# Fitting a minibinder to an epimerase

A tryptophan sits in a loop just past a strand of the target, 3-hydroxybutyryl-CoA epimerase from Syntrophoarchaeum. Around it, the site offers strands to pair with, hydrophobic side chains and several arginines. All structures and binding effects here are computed and would need experiments to confirm them.

Target, possibly a single domain: MGFLLEYRDDWGMIRPFFEGLSEGRLYGTRCPLCEKIYCPPRAHCPSTGCNLSQTEWVELEPKGVLESYTILGLSTQGHIDELPLILGLVRVNGCSTCLMMRVEAERDELSCGARVEVRFREDAKRMRDLYAVLIG

Starting 81-residue minibinder: GRRIVNAFVSVEKDPDRPDRLRVEVDLFFDDDEYETLTLEVPASKSVLAKVIKAVAFFLVEHEDEDSDYVIEVLRELLERQ

The predicted pose of the binder on its target:
């Protein structure tokens, strides 16, 4: 297993994603060269042959597929008061990448491939303020 | 130390290496900086579940945690694969 830490100083280039959360809007980025759509957003396209081209912001319908999930039964910090915690990788429709978020569902409702809707808590500002619900 | 205020976790299949997944964990700090942890792992459900578990604990719960602690825990969890 390889592990690489990379320092980046362009966090402001991704800030529109977080500003969208407070408006209940989900944003991704589209590469104009390879047409891939990223969510979570990428300011520059990492695909081979795209030479880190600058991406364009696009609003996404907050729906997708639950690609994978895990159930966390313990908290090492003592801050979780909603255990068990379900976290999933959601592929927002049309996106090349998955975005991890909390899944609000019963354990027996979960399956890989399930359709989900992305929801936003009131005045959302952080990733913990997003969650997925099963819709089919 | 700096505190983590947001994180992205993304997974993408590598089209040139279909047996590999690229996992990126972006950690956003309270001083408007961020750092990216990039891993390439075998494309398997068990490895992916472990990656989700390795970062799941911190995406939802650790907005105020010290970044050095989070990085160390993530590294340790990922090495147990």
């Amino acid at each position: 297993m390889g592990f690489l830490l990379e320092y980046r100083d362009d966090w402001g280039m991704i800030r529109p994603f977080f500003e969208g959360l407070s408006e209940g809007r989900l944003y991704g980025t589209r590469c104009p060269l390879c047409e891939k759509i990223y969510c979570p957003p990428r300011a520059h396209c990492p695909s081979t042959g795209c030479n880190l081209s600058q991406t364009e912001w696009v609003e996404l319908e907050p729906k997708g597929v639950l690609e994978s999930y895990t159930i966390l039964g313990l908290s090492t910090q003592g801050h979780i008061d909603e255990l068990p915690l379900i976290l999933g990788l959601v592929r927002v429709n049309g996106c090349s990448t998955c975005l991890m978020m909390r899944v609000e569902a019963e354990r027996d409702e979960l399956s890989c491939g399930a359709r989900v809707e992305v929801r936003f808590r009131e005045d959302a500002k952080r990733m913990r303020d997003l969650y997925a619900v099963l819709i089919g | 130390g700096r505190r983590i205020v947001n994180a992205f976790v993304s997974v993408e299949k590598d089209p040139d290496r279909p047996d590999r997944l690229r996992v990126e964990v972006d950690l956003f700090f309270d001083d408007d900086e961020y750092e990216t942890l990039t891993l390439e792992v075998p494309a398997s459900k068990s490895v992916l579940a472990k990656v989700i578990k390795a970062v799941a604990f911190f995406l939802v719960e650790h907005e105020d945690e010290d970044s050095d602690y989070v990085i160390e825990v993530l590294r340790e969890l990922l090495e147990r694969q």

That tryptophan is the target's W11. Every mutation is in the binder, and each mutant is built on and compared with the incumbent, the best design so far.

## 1. Position 53

What does K to H at position 53 do? This first-helix lysine only grazes the target's T70.

Prediction: Binding is stronger, and the mutant becomes the incumbent. H53 hydrogen-bonds to the target's T70 and lies against T70 and L72, although the binder's I52 loses T70. A compact ring with polar nitrogens probably suits this half-polar, half-greasy patch.

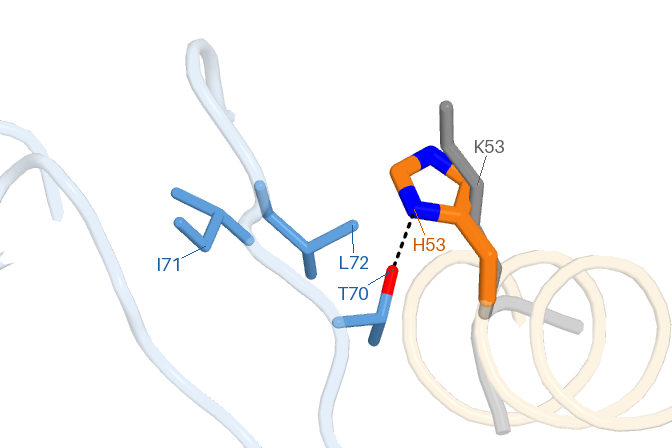
K to H at position 53 beside target T70 and L72, with the old side chain gray, the new one orange and target residues blue. Each close-up shows one of several predicted models, with close polar atoms joined by dashes; a bond that most other predictions lack is treated as absent in the text.

## 2. Positions 6 and 57

What about N to D at position 6 with F to E at position 57? First-strand N6 touches the target's F18 and R126 and hydrogen-bonds to the M127 backbone. Helical F57 rests on the target's L72.

Prediction: The calculation favors the pair, and both carry forward. D6 keeps the hydrogen bond and contacts the target's R126 and M127, while E57 only skims L72 and S75. An acid near arginine may help, but neither mutation is tested alone.

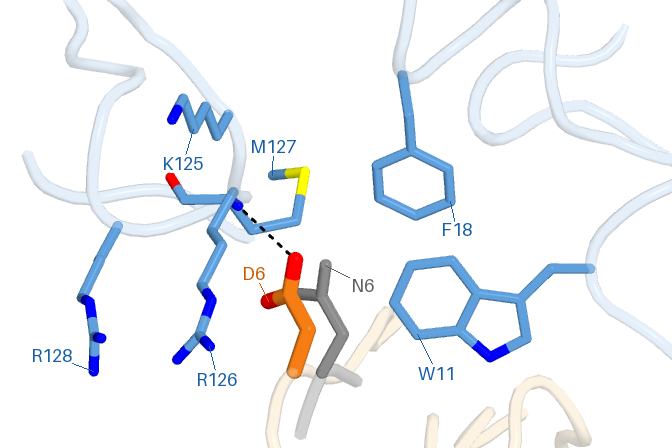
N to D at position 6, near target F18, R126 and M127.

## 3. Position 61

Does E to N at position 61 matter? This first-helix glutamate has no lasting target contact.

Prediction: The score is essentially level, so the incumbent stays. N61 brushes the target's Q77, probably too lightly to count.

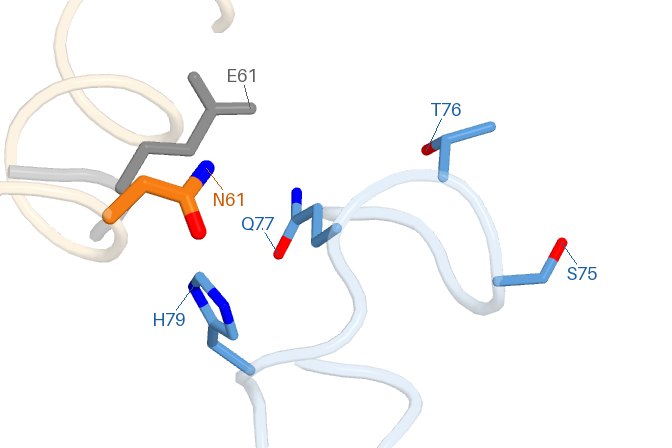
E to N at position 61, near target T76 and Q77.

## 4. Positions 2 and 8

How do R to M at position 2 and F to H at position 8 fare? Loop residue R2 lies near the target's like-charged R8. First-strand F8 nestles among the target's I14, F17, F18, P40, P41 and M127.

Prediction: The mutant badly underperforms in silico and is dropped. No reliable bound arrangement emerges. A polar histidine in a greasy pocket is a plausible cause, though the methionine may contribute.

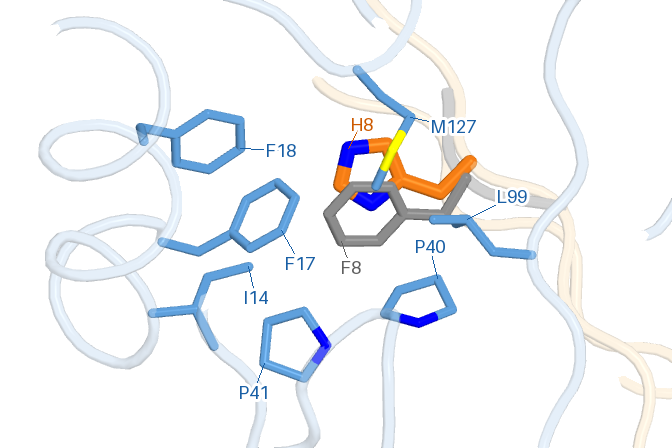
F to H at position 8, among target I14, F17, F18 and M127.

## 5. Position 63

What follows from E to D at position 63? This loop glutamate forms a salt bridge with the target's R128.

Prediction: Binding hardly changes, and the incumbent remains. The shorter D63 loses the bridge, suggesting that it contributes little.

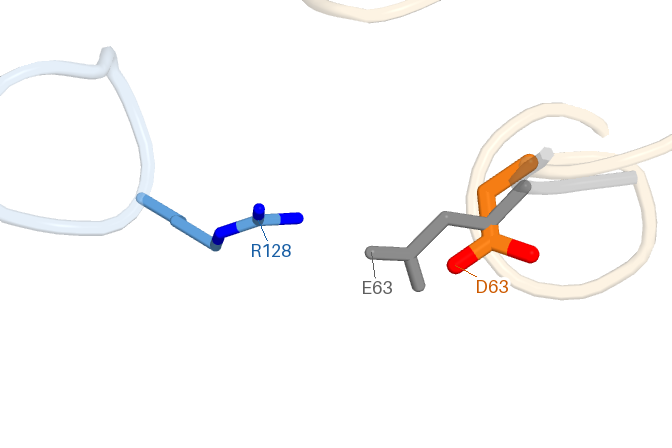
E to D at position 63, near target R128.

## 6. Positions 6 and 10

What happens with D to Y at position 6 and S to H at position 10? D6 contacts the target's R126 and M127, hydrogen-bonding to the latter's backbone. S10, on the same strand, sits against the target's P40.

Prediction: The pair is strongly disfavored by the calculation and discarded. The model cannot place the binder with confidence. Either larger side chain might crowd this closely fitted strand.

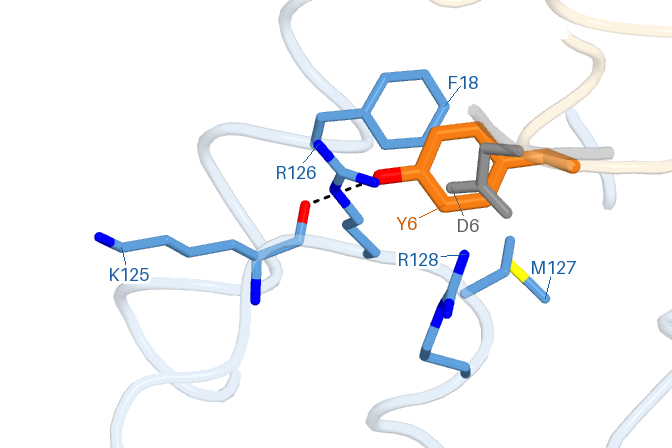
D to Y at position 6, near target F18, R126 and M127.

## 7. Position 39

What does L to V at position 39 bring? This third-strand leucine touches the target's M1.

Prediction: The mutant is superior by the score and takes over. V39 contacts the target's G2 instead. Valine's preference for strands may steady the pairing here, though the contacts alone explain little.

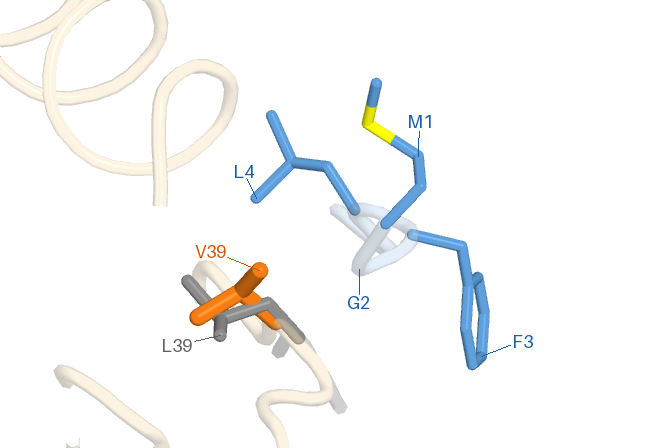
L to V at position 39, beside target M1, G2 and F3.

## 8. Positions 34 and 61

How about Y to Q at position 34 with E to N at position 61? Third-strand Y34 pairs its backbone with the target's D9 and lies along D9, D10 and W11. E61 has no steady partner.

Prediction: Binding comes out stronger, and both mutations are kept. Q34 just reaches the target's I14, and N61 grazes T76 and Q77. N61 alone made no difference earlier, which points tentatively to Q34, but the sparser contacts do not explain the gain.

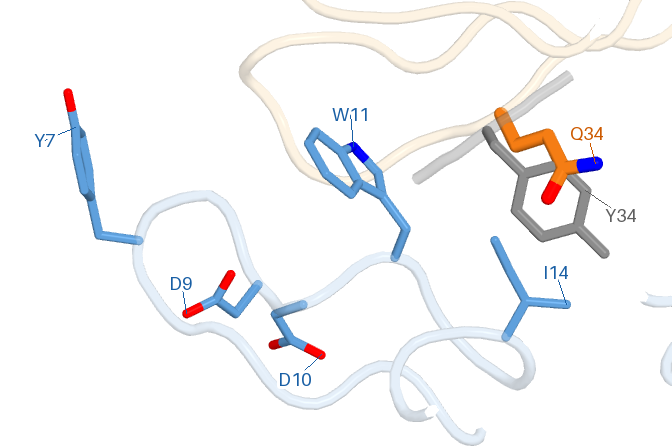
Y to Q at position 34, near target D9, D10, W11 and I14.

## 9. Position 49

Does A to V at position 49 make a difference? This first-helix alanine makes no consistent target contact.

Prediction: The calculation rates the two designs about equally, so alanine stays. V49 skims the target's S68 and Y69, apparently burying little surface.

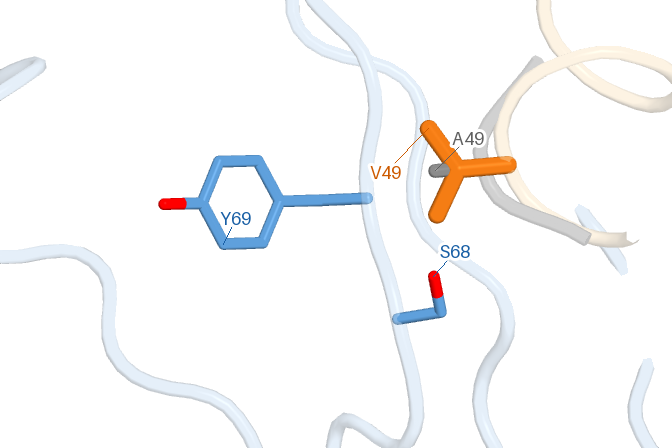
A to V at position 49, near target S68 and Y69.

## 10. Positions 10 and 12

What comes of S to E at position 10 and E to K at position 12? S10 adjoins the target's P40. Further along the strand, E12 forms a salt bridge with the target's R42, hydrogen-bonds to S96 and touches T97.

Prediction: Far inferior by the score, this mutant is set aside. It has no dependable docking position. Lysine could repel the target's R42 and glutamate could crowd P40, but their effects cannot be separated.

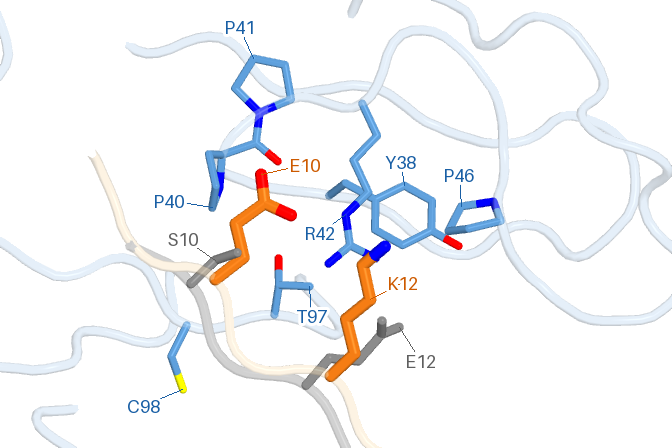
S to E at position 10 and E to K at position 12, overlaid on the earlier design's pose near target P40, R42 and T97.

## 11. Position 5

What does V to E at position 5 change? First-strand V5 makes a backbone hydrogen bond to the target's R126.

Prediction: Performance in silico is similar, and valine is retained. E5 touches the target's W11 and forms a salt bridge with R126, while the binder's F8 loses the target's I14. Gains and losses may cancel.

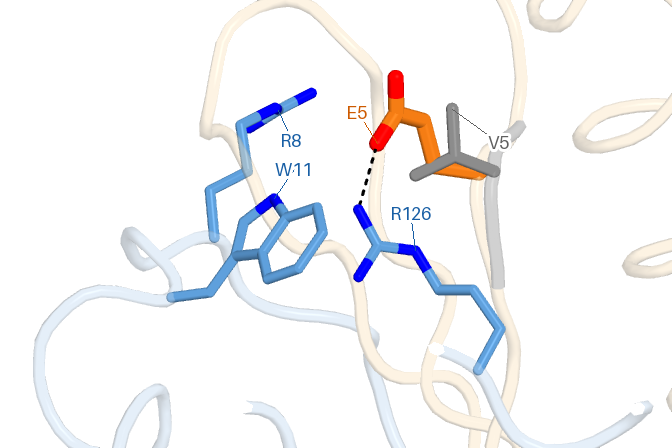
V to E at position 5, near target W11 and R126.

## 12. Position 57

How does E to M at position 57 turn out? E57 lightly brushes the target's L72 and L74.

Prediction: Binding is much weaker, so the incumbent holds. M57 settles on the target's L72, but the binder's V60 loses L72 and its A56 loses M100. A large hydrophobic side chain here may shift the helix, which would also fit the earlier gain when phenylalanine was replaced.

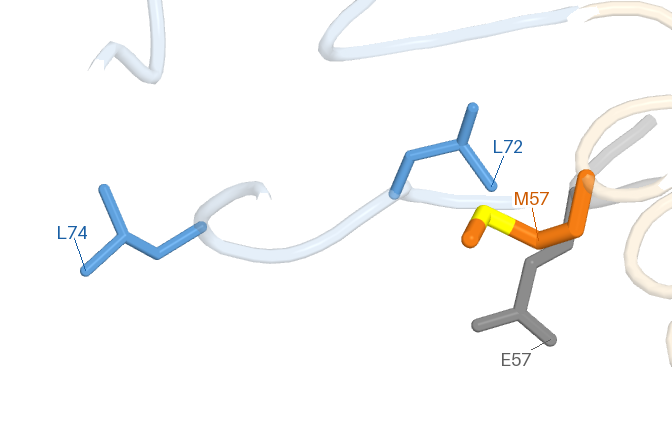
E to M at position 57, beside target L72 and L74.

## 13. Positions 8 and 56

What about F to I at position 8 and A to G at position 56? F8 fills the pocket around the target's F17, F18 and M127. Helical A56 meets the target's M100.

Prediction: The calculation shows no clear preference, and neither mutation is adopted. I8 retains only the target's P40 and M127, while G56 grazes L72, L87 and M100. Set beside the histidine mutant, this hints that the pocket values hydrophobicity over a ring, though both tests involve a second mutation.

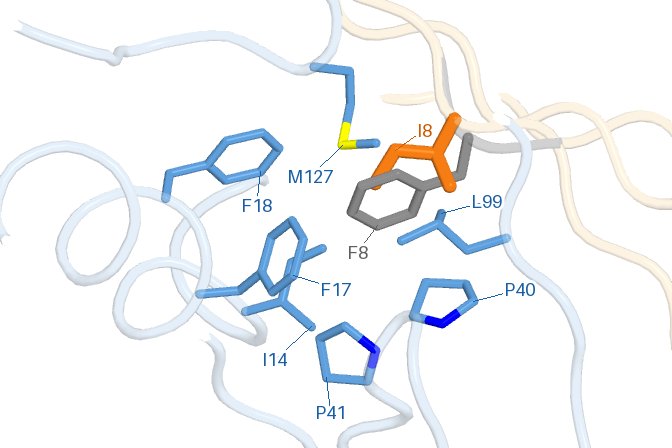
F to I at position 8, among target F17, F18, P40 and M127.

## 14. Positions 35 and 58

What do E to V at position 35 and F to V at position 58 do? Neither third-strand E35 nor helical F58 steadily touches the target.

Prediction: The mutant outperforms the incumbent in silico and replaces it. V35 and the binder's E33 now lean on the target's R8, while V58 makes no lasting contact. Another strand-friendly valine may help, but the credit belongs to the pair.

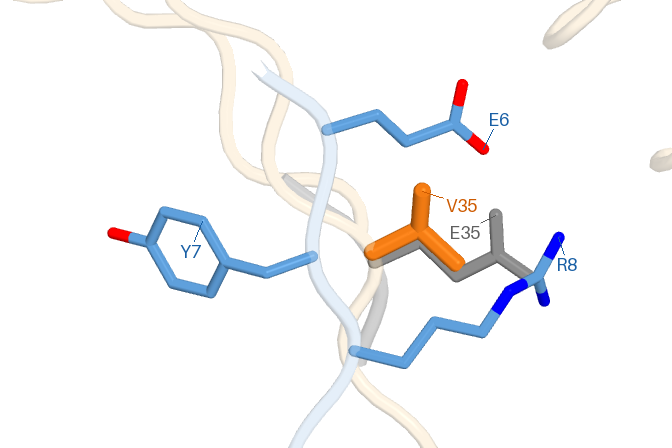
E to V at position 35, near target E6, Y7 and R8.

## 15. Positions 28 and 79

How do F to W at position 28 and E to W at position 79 compare? Second-strand F28 sits against the target's W11, I14 and F18. Second-helix E79 touches the target's L4.

Prediction: The calculation heavily disfavors them, and neither is kept. W28 has the same partners as before, and W79 meets the target's G2. Nearby, the binder's V5, D6 and F8 lose the target's W11, F18 and I14 respectively, so added bulk may be nudging the first strand away.

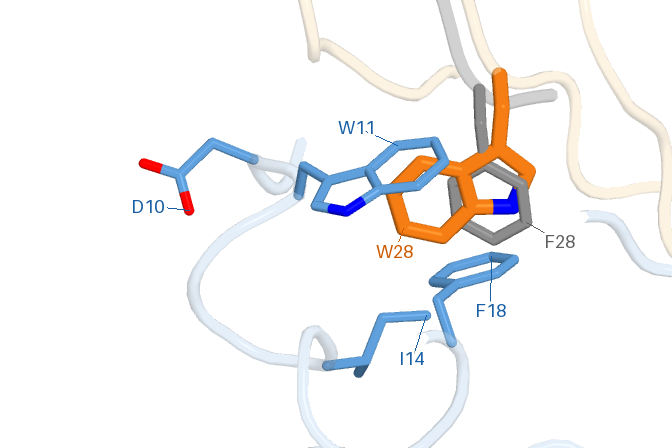
F to W at position 28, against target W11, I14 and F18.

## 16. Position 32

What does D to E at position 32 do? Third-strand D32 pairs its backbone with the target's W11 and forms a salt bridge with R15.

Prediction: Binding is about the same, leaving the incumbent in place. E32 preserves both interactions but approaches the target's like-charged D10. Either acid seems adequate.

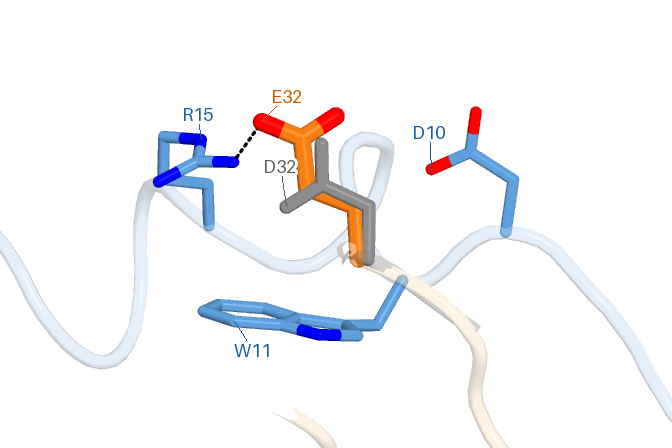
D to E at position 32, near target D10, W11 and R15.

## What this target wants

The best design is mutant 14, with far stronger predicted binding than the start and a confidently modelled interface. It carries D6, Q34, V35, V39, H53, E57, V58 and N61.

Final sequence: GRRIVDAFVSVEKDPDRPDRLRVEVDLFFDDDEQVTLTVEVPASKSVLAKVIHAVAEVLVNHEDEDSDYVIEVLRELLERQ

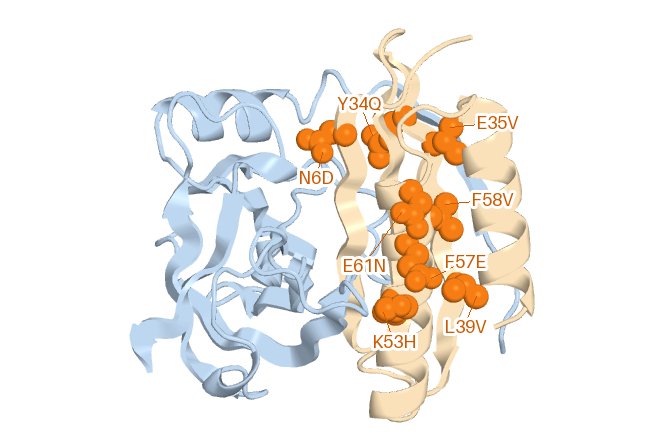
The final complex, with the target pale blue, the binder pale orange and side chains that differ from the start as orange spheres.

The predictions favor a binder that pairs with two target strands. Binder V9 and V11 hydrogen-bond to the backbone of target M100 and C98, while binder positions 32, 34, 36 and 38 run along the target from W11 back to L5. Valines at 35 and 39 suit that second pairing.

The modelled hydrophobic contacts come from binder F8 in the target's F17 and F18 pocket, binder F28 beside target W11, and helix residues L48, I52, A56 and V60 over target L72, L85, L89 and M100. Histidine at 53 adds a hydrogen bond to target T70. Acids at binder positions 6, 12 and 32 sit near target R126, R42 and R15, and glutamate beats methionine at 57.

The calculations argue against a large hydrophobic residue at 57. With less certainty, because the mutations came in pairs, they also discourage a polar residue at 8, bulk at 6, 10, 28 or 79, and a positive charge at 12.